# Side-chain requirements of a minibinder against HPr

The target is a bacterial phosphocarrier protein of the HPr family.

Target sequence: MLVSNQLGIHARPAQHIVKVAARYQAELWLEKEGNRVNGKSIMGVLLLEAESGAPVTVEVDGPDEDKLLADLRQLFMDRFHEE

Its binding site comprises an exposed β-strand edge and the neighbouring helices and loops, which a 94-residue minibinder engages.

Starting binder sequence: SKRFKAPPPEESPREHQNLVAATARLLISEYEELMASGVSPEEFRRQLREILKNARRAKKLLEDVIAADPGDEEARELLREVEEIIADAERRLG

This is the structural model for those sequences.
Amino acid sequence: MLVSNQLGIHARPAQHIVKVAARYQAELWLEKEGNRVNGKSIMGVLLLEAESGAPVTVEVDGPDEDKLLADLRQLFMDRFHEE
Amino acid sequence: SKRFKAPPPEESPREHQNLVAATARLLISEYEELMASGVSPEEFRRQLREILKNARRAKKLLEDVIAADPGDEEARELLREVEEIIADAERRLG
């Protein structure tokens, strides 16, 4: 994973999503307007965010999906309030 | 599997421009790392194809940023670098 100072503060949400996802075995998929990306791919997440301002659908699937989902929901809650 | 939907964050035009720039810088960094990597020829071509695909997407984003703010010199420089990557990748993969 690229360190945050190379991406700067502007890519911090994408970096956090990928970092949280890396803790778990579950797959993470993000979708906007029919475009679906692997949420563990920093470049994929950045491009999805840059190309569309639509709401994101988060899908988790795997043995530890409940934990990943909980962490991601908290991350989205915190990011909106901290920025 | 489980799903939820998150609303978009509020994003000013400047924040969008900055996100596009960050994306382009990461792409350029990934290209430079690949060029220095010493991976096998097959792995090199696989990664270069992915970089080319993403570079074309980054180019379009940068062009939109420049159209909205023609005076954004950073975006213009990033676009030149991304275009060089595209040209090099097309030559190597062709």

The binder's N-terminal strand pairs with the target's Val56, Val58 and Val60, while its first two helices lie across the target surface from Ile42 to Glu51. All structures and binding effects described here are computed estimates, untested by experiment. Each variant mutates the best design so far and is compared with it, and its mutations are carried forward only where stated.

## 1. Arg3→Val

The Arg3→Val variant is predicted to perform on par with the starting design. On the binder's strand, Arg3 forms a salt bridge with the target's Glu59. Valine still touches that residue but has no charge, which suggests that the salt bridge is dispensable.

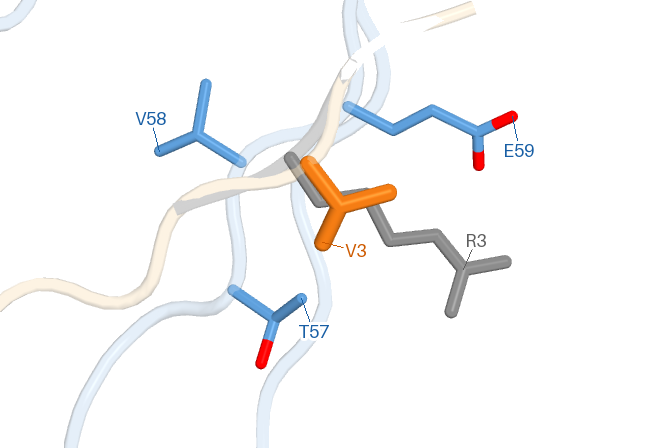
Arg3→Val beside the target's Thr57, Val58 and Glu59, with the old side chain gray, the new one orange and target residues blue. Each close-up shows one of several predicted models, with close polar atoms joined by dashes; a bond that most other predictions lack is treated as absent in the text.

## 2. Phe4→Gln + Ala6→Glu

With Phe4→Gln + Ala6→Glu, binding is expected to fall sharply. Both original strand residues make backbone hydrogen bonds to the target, and Phe4 lies against its Val58, Leu69, Leu72, Arg73 and Phe76. Neither replacement holds a steady contact, the pose shifts, and the binder's Ser1 and Lys2 lose contacts too. Polar side chains probably suit this largely hydrophobic patch poorly, although their effects cannot be separated.

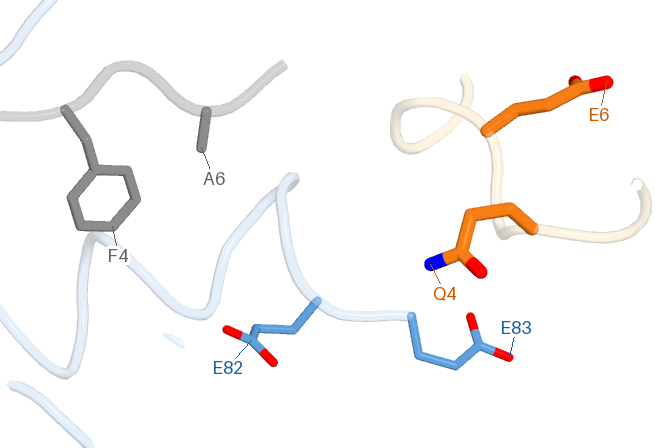
Phe4→Gln + Ala6→Glu, with the old binder laid onto the new pose and the target's Glu82 and Glu83 drawn.

## 3. Arg3→Ser + Pro7→Glu

The Arg3→Ser + Pro7→Glu variant is predicted to bind more tightly, and becomes the best design so far. Ser3 touches the target's Glu59 without the salt bridge. In the loop after the strand, Pro7 rests on the target's Phe80, whereas Glu7 only grazes its Pro55. These contacts do not explain the gain, and neither mutation can be credited alone.

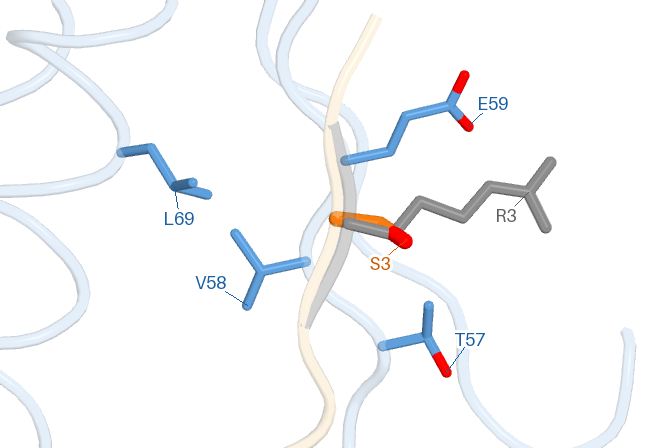
Arg3→Ser with the target's Thr57, Val58, Glu59 and Leu69.

## 4. Glu10→Lys

Glu10→Lys yields a binder modelled to be about as tight as the best design so far. Neither side chain at this loop position touches the target steadily, which is probably why reversing the charge matters little.

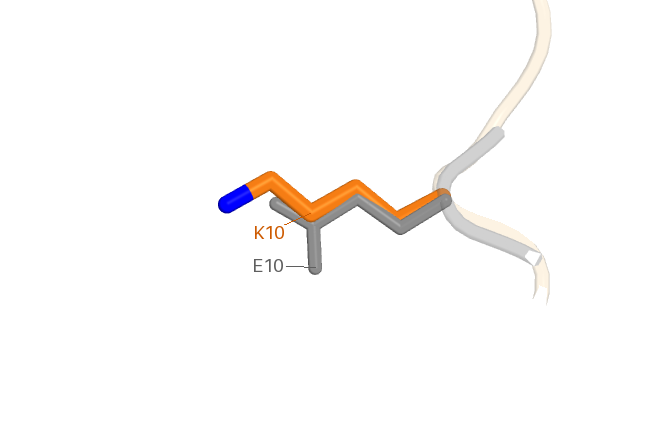
Glu10→Lys, with no target residue close enough to be drawn.

## 5. Phe4→Val + Thr23→Phe

The Phe4→Val + Thr23→Phe variant is predicted to perform far worse. Val4 keeps the backbone hydrogen bond to the target's Val58, but its short side chain reaches only Leu69. On the first helix, Phe23 adds the target's Met43 to the Leu46 and Leu47 that threonine touches. An underfilled patch at position 4 is a plausible cause, though the added bulk at 23 may contribute.

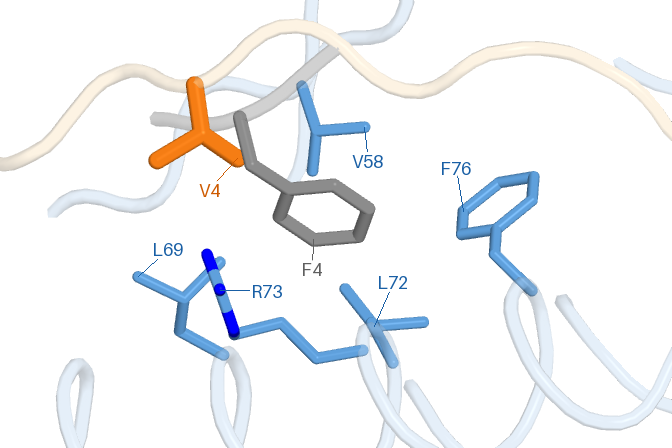
Phe4→Val with the target's Val58, Leu69, Leu72, Arg73 and Phe76.

## 6. Lys2→Gln + Leu61→Gln

Once Lys2→Gln + Leu61→Gln is introduced, expected binding drops steeply. On the strand, Gln2 trades lysine's salt bridge with the target's Asp66 for hydrogen bonds to Glu65 and Asp66. On the second helix, Gln61 gives up leucine's contact with the target's Glu51 and hydrogen-bonds to the backbone of Leu47. The new bonds appear not to make up for the lost charge, the lost hydrophobic packing, or both.

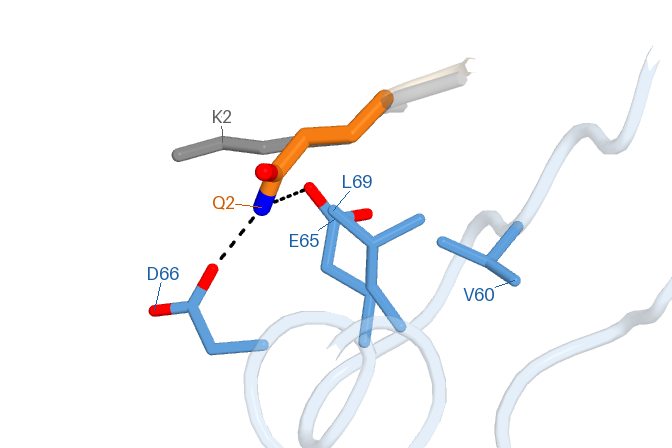
Lys2→Gln with the target's Val60, Glu65, Asp66 and Leu69.

## 7. Ala6→Met + Pro8→Ser

The Ala6→Met + Pro8→Ser variant is predicted to bind less tightly. Met6 keeps alanine's contacts with the target's Val56 and Phe76, but the binder's Phe4 loses the target's Leu72. In the loop, Pro8 rests against the target's Ala54, whereas Ser8 hydrogen-bonds to that residue's backbone and to Lys32. Methionine may crowd Phe4, or serine may loosen the loop.

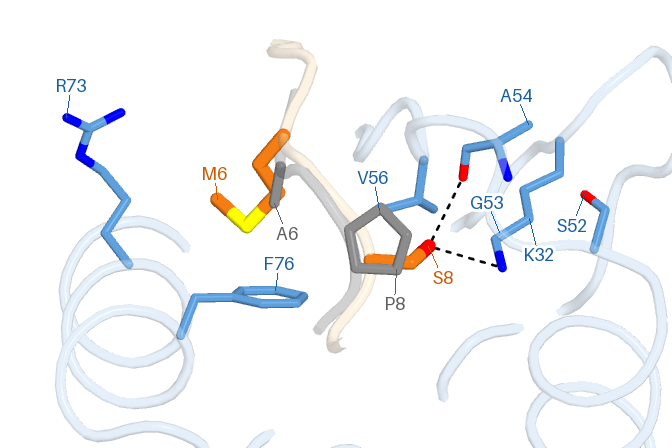
Ala6→Met + Pro8→Ser with the target's Lys32, Gly53, Ala54, Val56 and Phe76.

## 8. Ser1→Asn + Leu61→Phe

Ser1→Asn + Leu61→Phe gives a much looser binder in the predictions. The terminal Asn1 keeps serine's contact with the target's Asp61 and adds a hydrogen bond to Glu59. Phe61 adds the target's Leu47 to Ala50 and Glu51, while the binder's Leu19 loses Ala50. The ring may disturb how the helices sit, but the contacts do not clearly explain so large a loss.

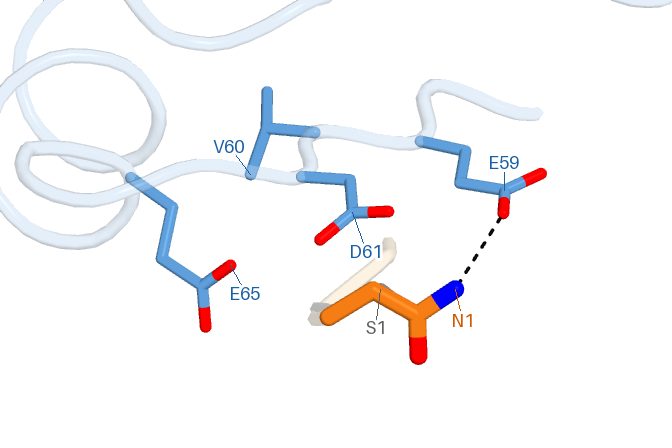
Ser1→Asn with the target's Glu59, Val60, Asp61 and Glu65.

## 9. Leu26→Gly

The Leu26→Gly variant is predicted to match the best design so far. On the first helix, Leu26 meets the target's Leu7, Ile42 and Met43, whereas glycine merely brushes Leu7 and Met43. This packing may contribute little, or be offset by a new contact between the binder's Glu30 and the target's Met43.

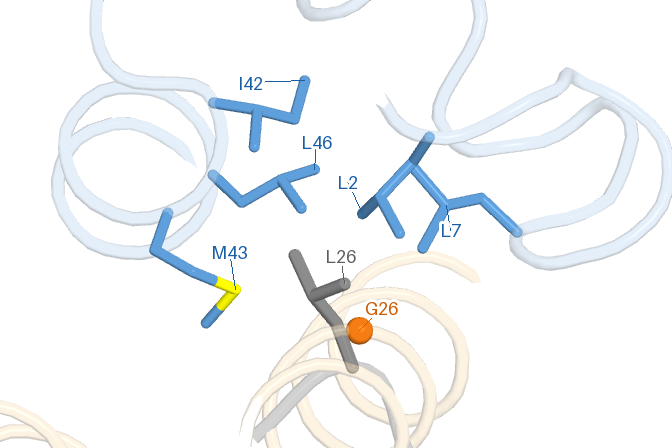
Leu26→Gly with the target's Leu7, Ile42, Met43 and Leu46.

## 10. Lys5→Arg

With Lys5→Arg, binding is expected to stay level. Both residues are long and positively charged, and both reach from the binder's strand to the target's Pro55, so the interface changes little.

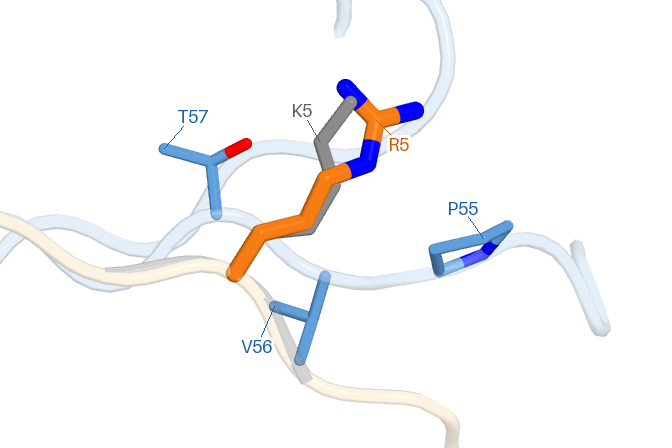
Lys5→Arg with the target's Pro55, Val56 and Thr57.

## 11. Phe4→Tyr

Taken alone, Phe4→Tyr is predicted to weaken binding. Tyrosine retains the backbone hydrogen bond and most of phenylalanine's neighbours, but loses the target's Leu72. The side chains differ only by a hydroxyl, suggesting that this patch prefers a wholly nonpolar ring.

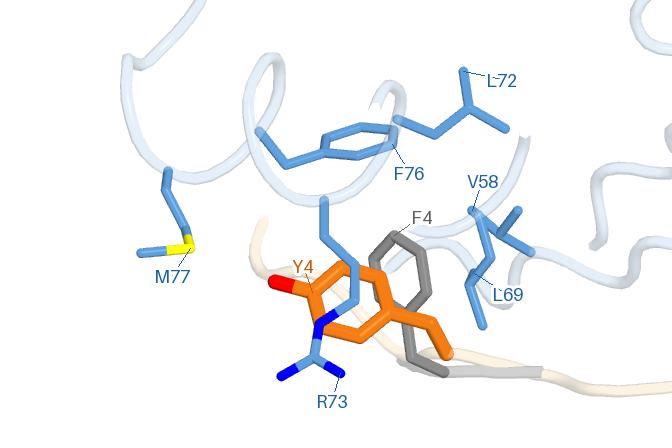
Phe4→Tyr with the target's Val58, Leu69, Leu72, Arg73 and Phe76.

## 12. Lys2→Trp

Lys2→Trp produces a binder modelled to be far looser. Both the salt bridge to the target's Asp66 and the backbone hydrogen bond to its Val60 disappear. Trp2 lies instead against the target's Leu69, Arg73 and Phe76, which the binder's Phe4 also uses, and Phe4 loses Leu72. The large ring seems to unpair the start of the strand and intrude on that patch.

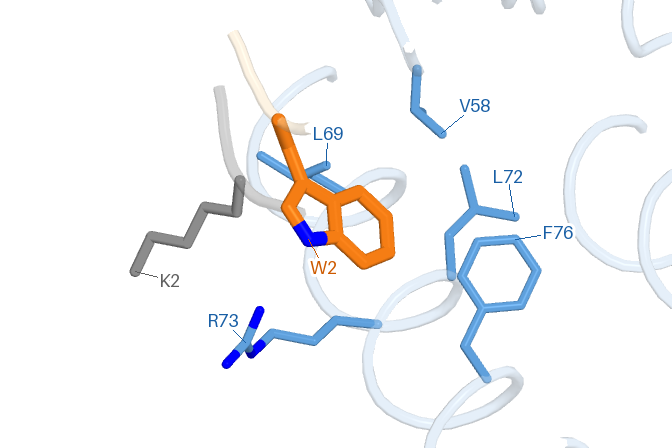
Lys2→Trp, with the old binder laid onto the new pose and the target's Val58, Leu69, Leu72, Arg73 and Phe76 drawn.

## 13. Asn18→His

The Asn18→His variant is predicted to perform about as well as the best design so far. At this position in the first helix, both side chains touch and hydrogen-bond to the target's His10, so either polar group appears to serve.

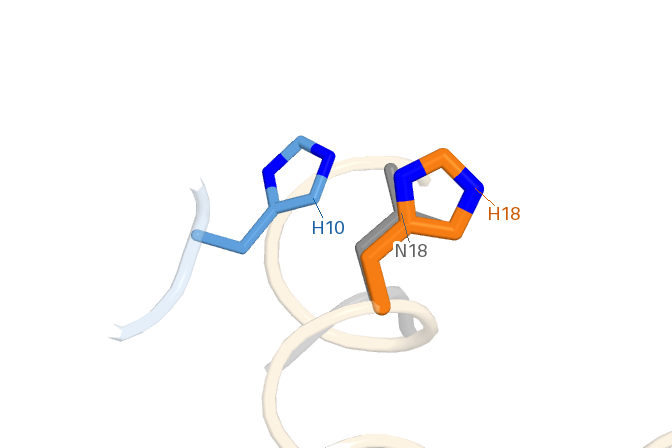
Asn18→His beside the target's His10.

## 14. Pro8→Phe

With Pro8→Phe, binding is expected to increase, and this variant becomes the best design so far. Where proline touches only the target's Ala54, phenylalanine reaches its Pro13, Ile17, Glu49 and Val56. Burying a ring in this mostly hydrophobic pocket probably gives the loop its own anchor. The gain comes even though the binder's Asn18 loses its hydrogen bond and its Glu11 approaches the target's like-charged Glu49.

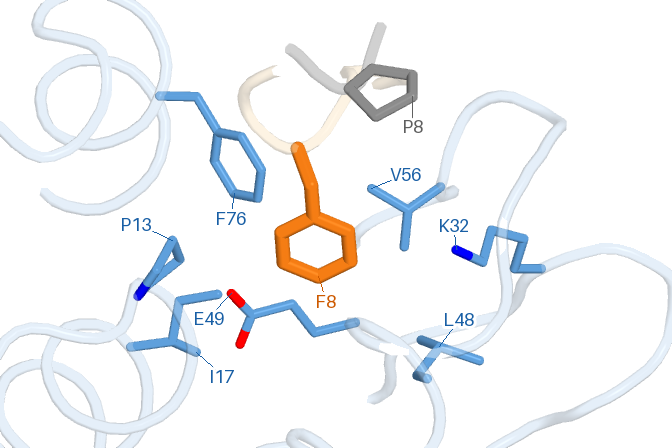
Pro8→Phe with the target's Pro13, Ile17, Leu48, Glu49 and Val56.

## 15. Leu27→Ile

The Leu27→Ile variant is predicted to bind about as tightly as the best design so far. Both isomers extend from the first helix to the target's Met43, a hydrophobic contact that seems tolerant of different branching.

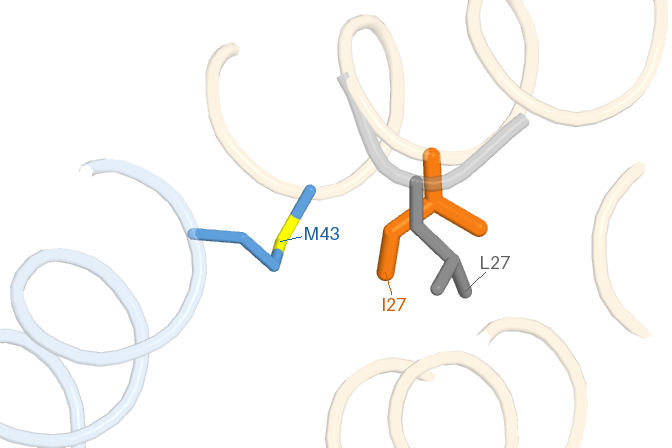
Leu27→Ile beside the target's Met43.

## 16. Glu10→Lys

Glu10→Lys, now on the binder carrying Phe8, leaves modelled binding essentially unchanged. Glu10 only grazes the target's Arg79, and lysine has no steady partner, so this loop position still appears peripheral.

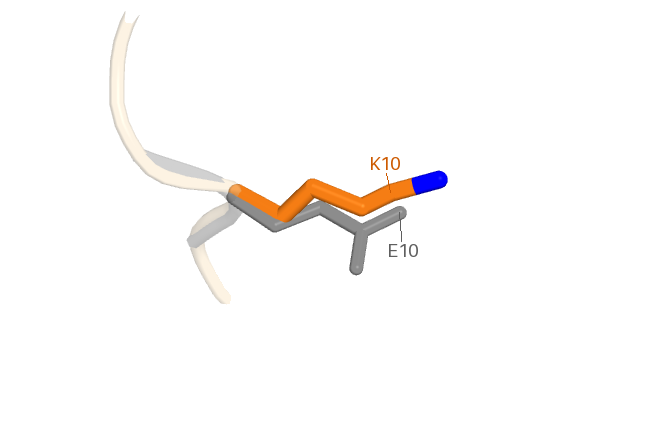
Glu10→Lys, with no target residue near enough to be shown.

## 17. Phe4→Asn + Ala22→Val

The Phe4→Asn + Ala22→Val variant is predicted to perform worse. Asn4 keeps the backbone hydrogen bond to the target's Val58 but none of the ring's packing. On the first helix, Val22 firms up alanine's faint contact with the target's Leu7. The missing ring is the likelier cause, given the other replacements at position 4, although it is not isolated here.

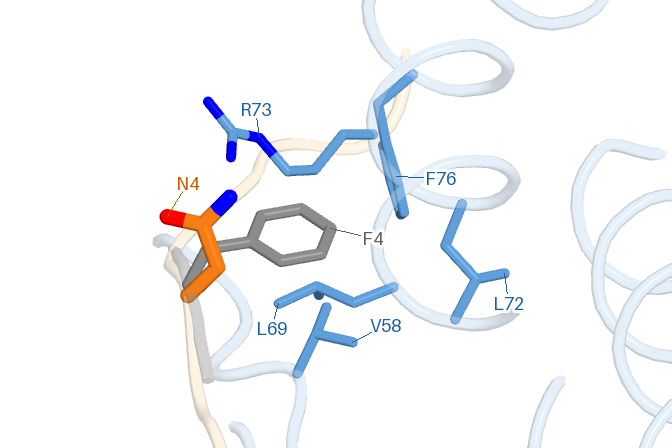
Phe4→Asn with the target's Val58, Leu69, Leu72, Arg73 and Phe76.

## 18. Glu7→Lys + Phe8→His

With Glu7→Lys + Phe8→His, binding is expected to decrease greatly. Lys7 has only a faint version of glutamate's contact with the target's Pro55. His8 leaves the pocket that phenylalanine fills and hydrogen-bonds to the target's Lys32, while the binder's Pro9 loses the target's Pro13. Vacating the pocket probably costs much, though the charge reversal may also matter.

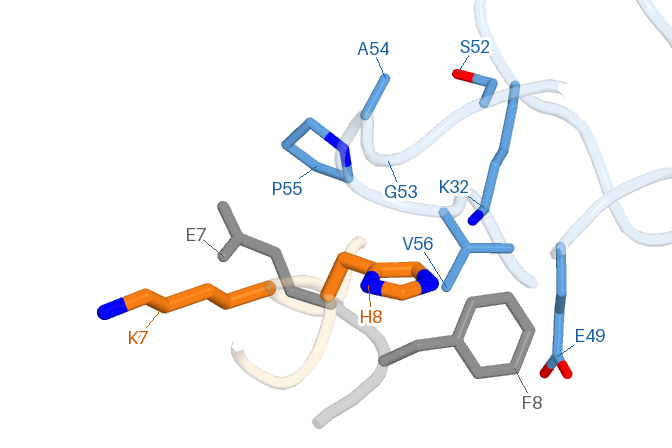
Glu7→Lys + Phe8→His with the target's Lys32, Glu49, Ala54, Pro55 and Val56.

## The final design and what the target favors

The best design overall carries Arg3→Ser + Pro7→Glu + Pro8→Phe. It is predicted to bind far better than the starting design, with a confidently modelled interface.

Final binder sequence: SKSFKAEFPEESPREHQNLVAATARLLISEYEELMASGVSPEEFRRQLREILKNARRAKKLLEDVIAADPGDEEARELLREVEEIIADAERRLG

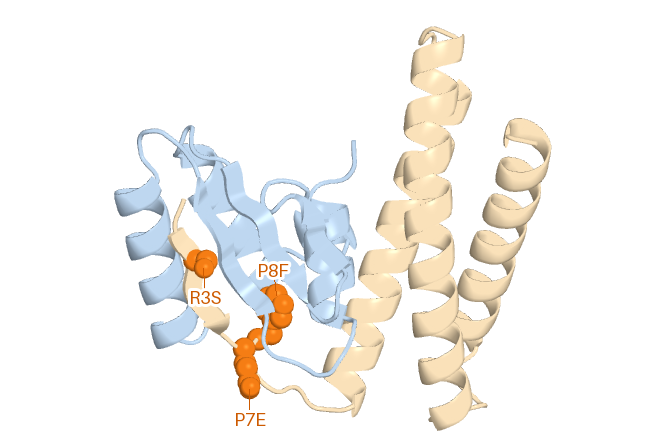
The final complex, with the target pale blue, the binder pale orange and the side chains that differ from the start as orange spheres.

The predictions favor a binder strand paired with the target's Val56, Val58 and Val60, supported by nonpolar aromatic anchors. Phe4 covers the target's Leu69, Leu72 and Phe76, where even tyrosine is disfavored, and Phe8 fills the pocket lined by its Pro13, Ile17 and Val56. Position 2 does best with lysine facing the target's Asp66. A small residue at 6 and leucine at 61 are prudent to keep, although both were changed only alongside other mutations.

The models are more permissive at binder positions 3, 5, 10, 18, 26 and 27, at least for the substitutions tried. They argue against a bulky ring at position 2, against shrinking either anchor or making it polar, and against accepting new hydrogen bonds in exchange for hydrophobic packing.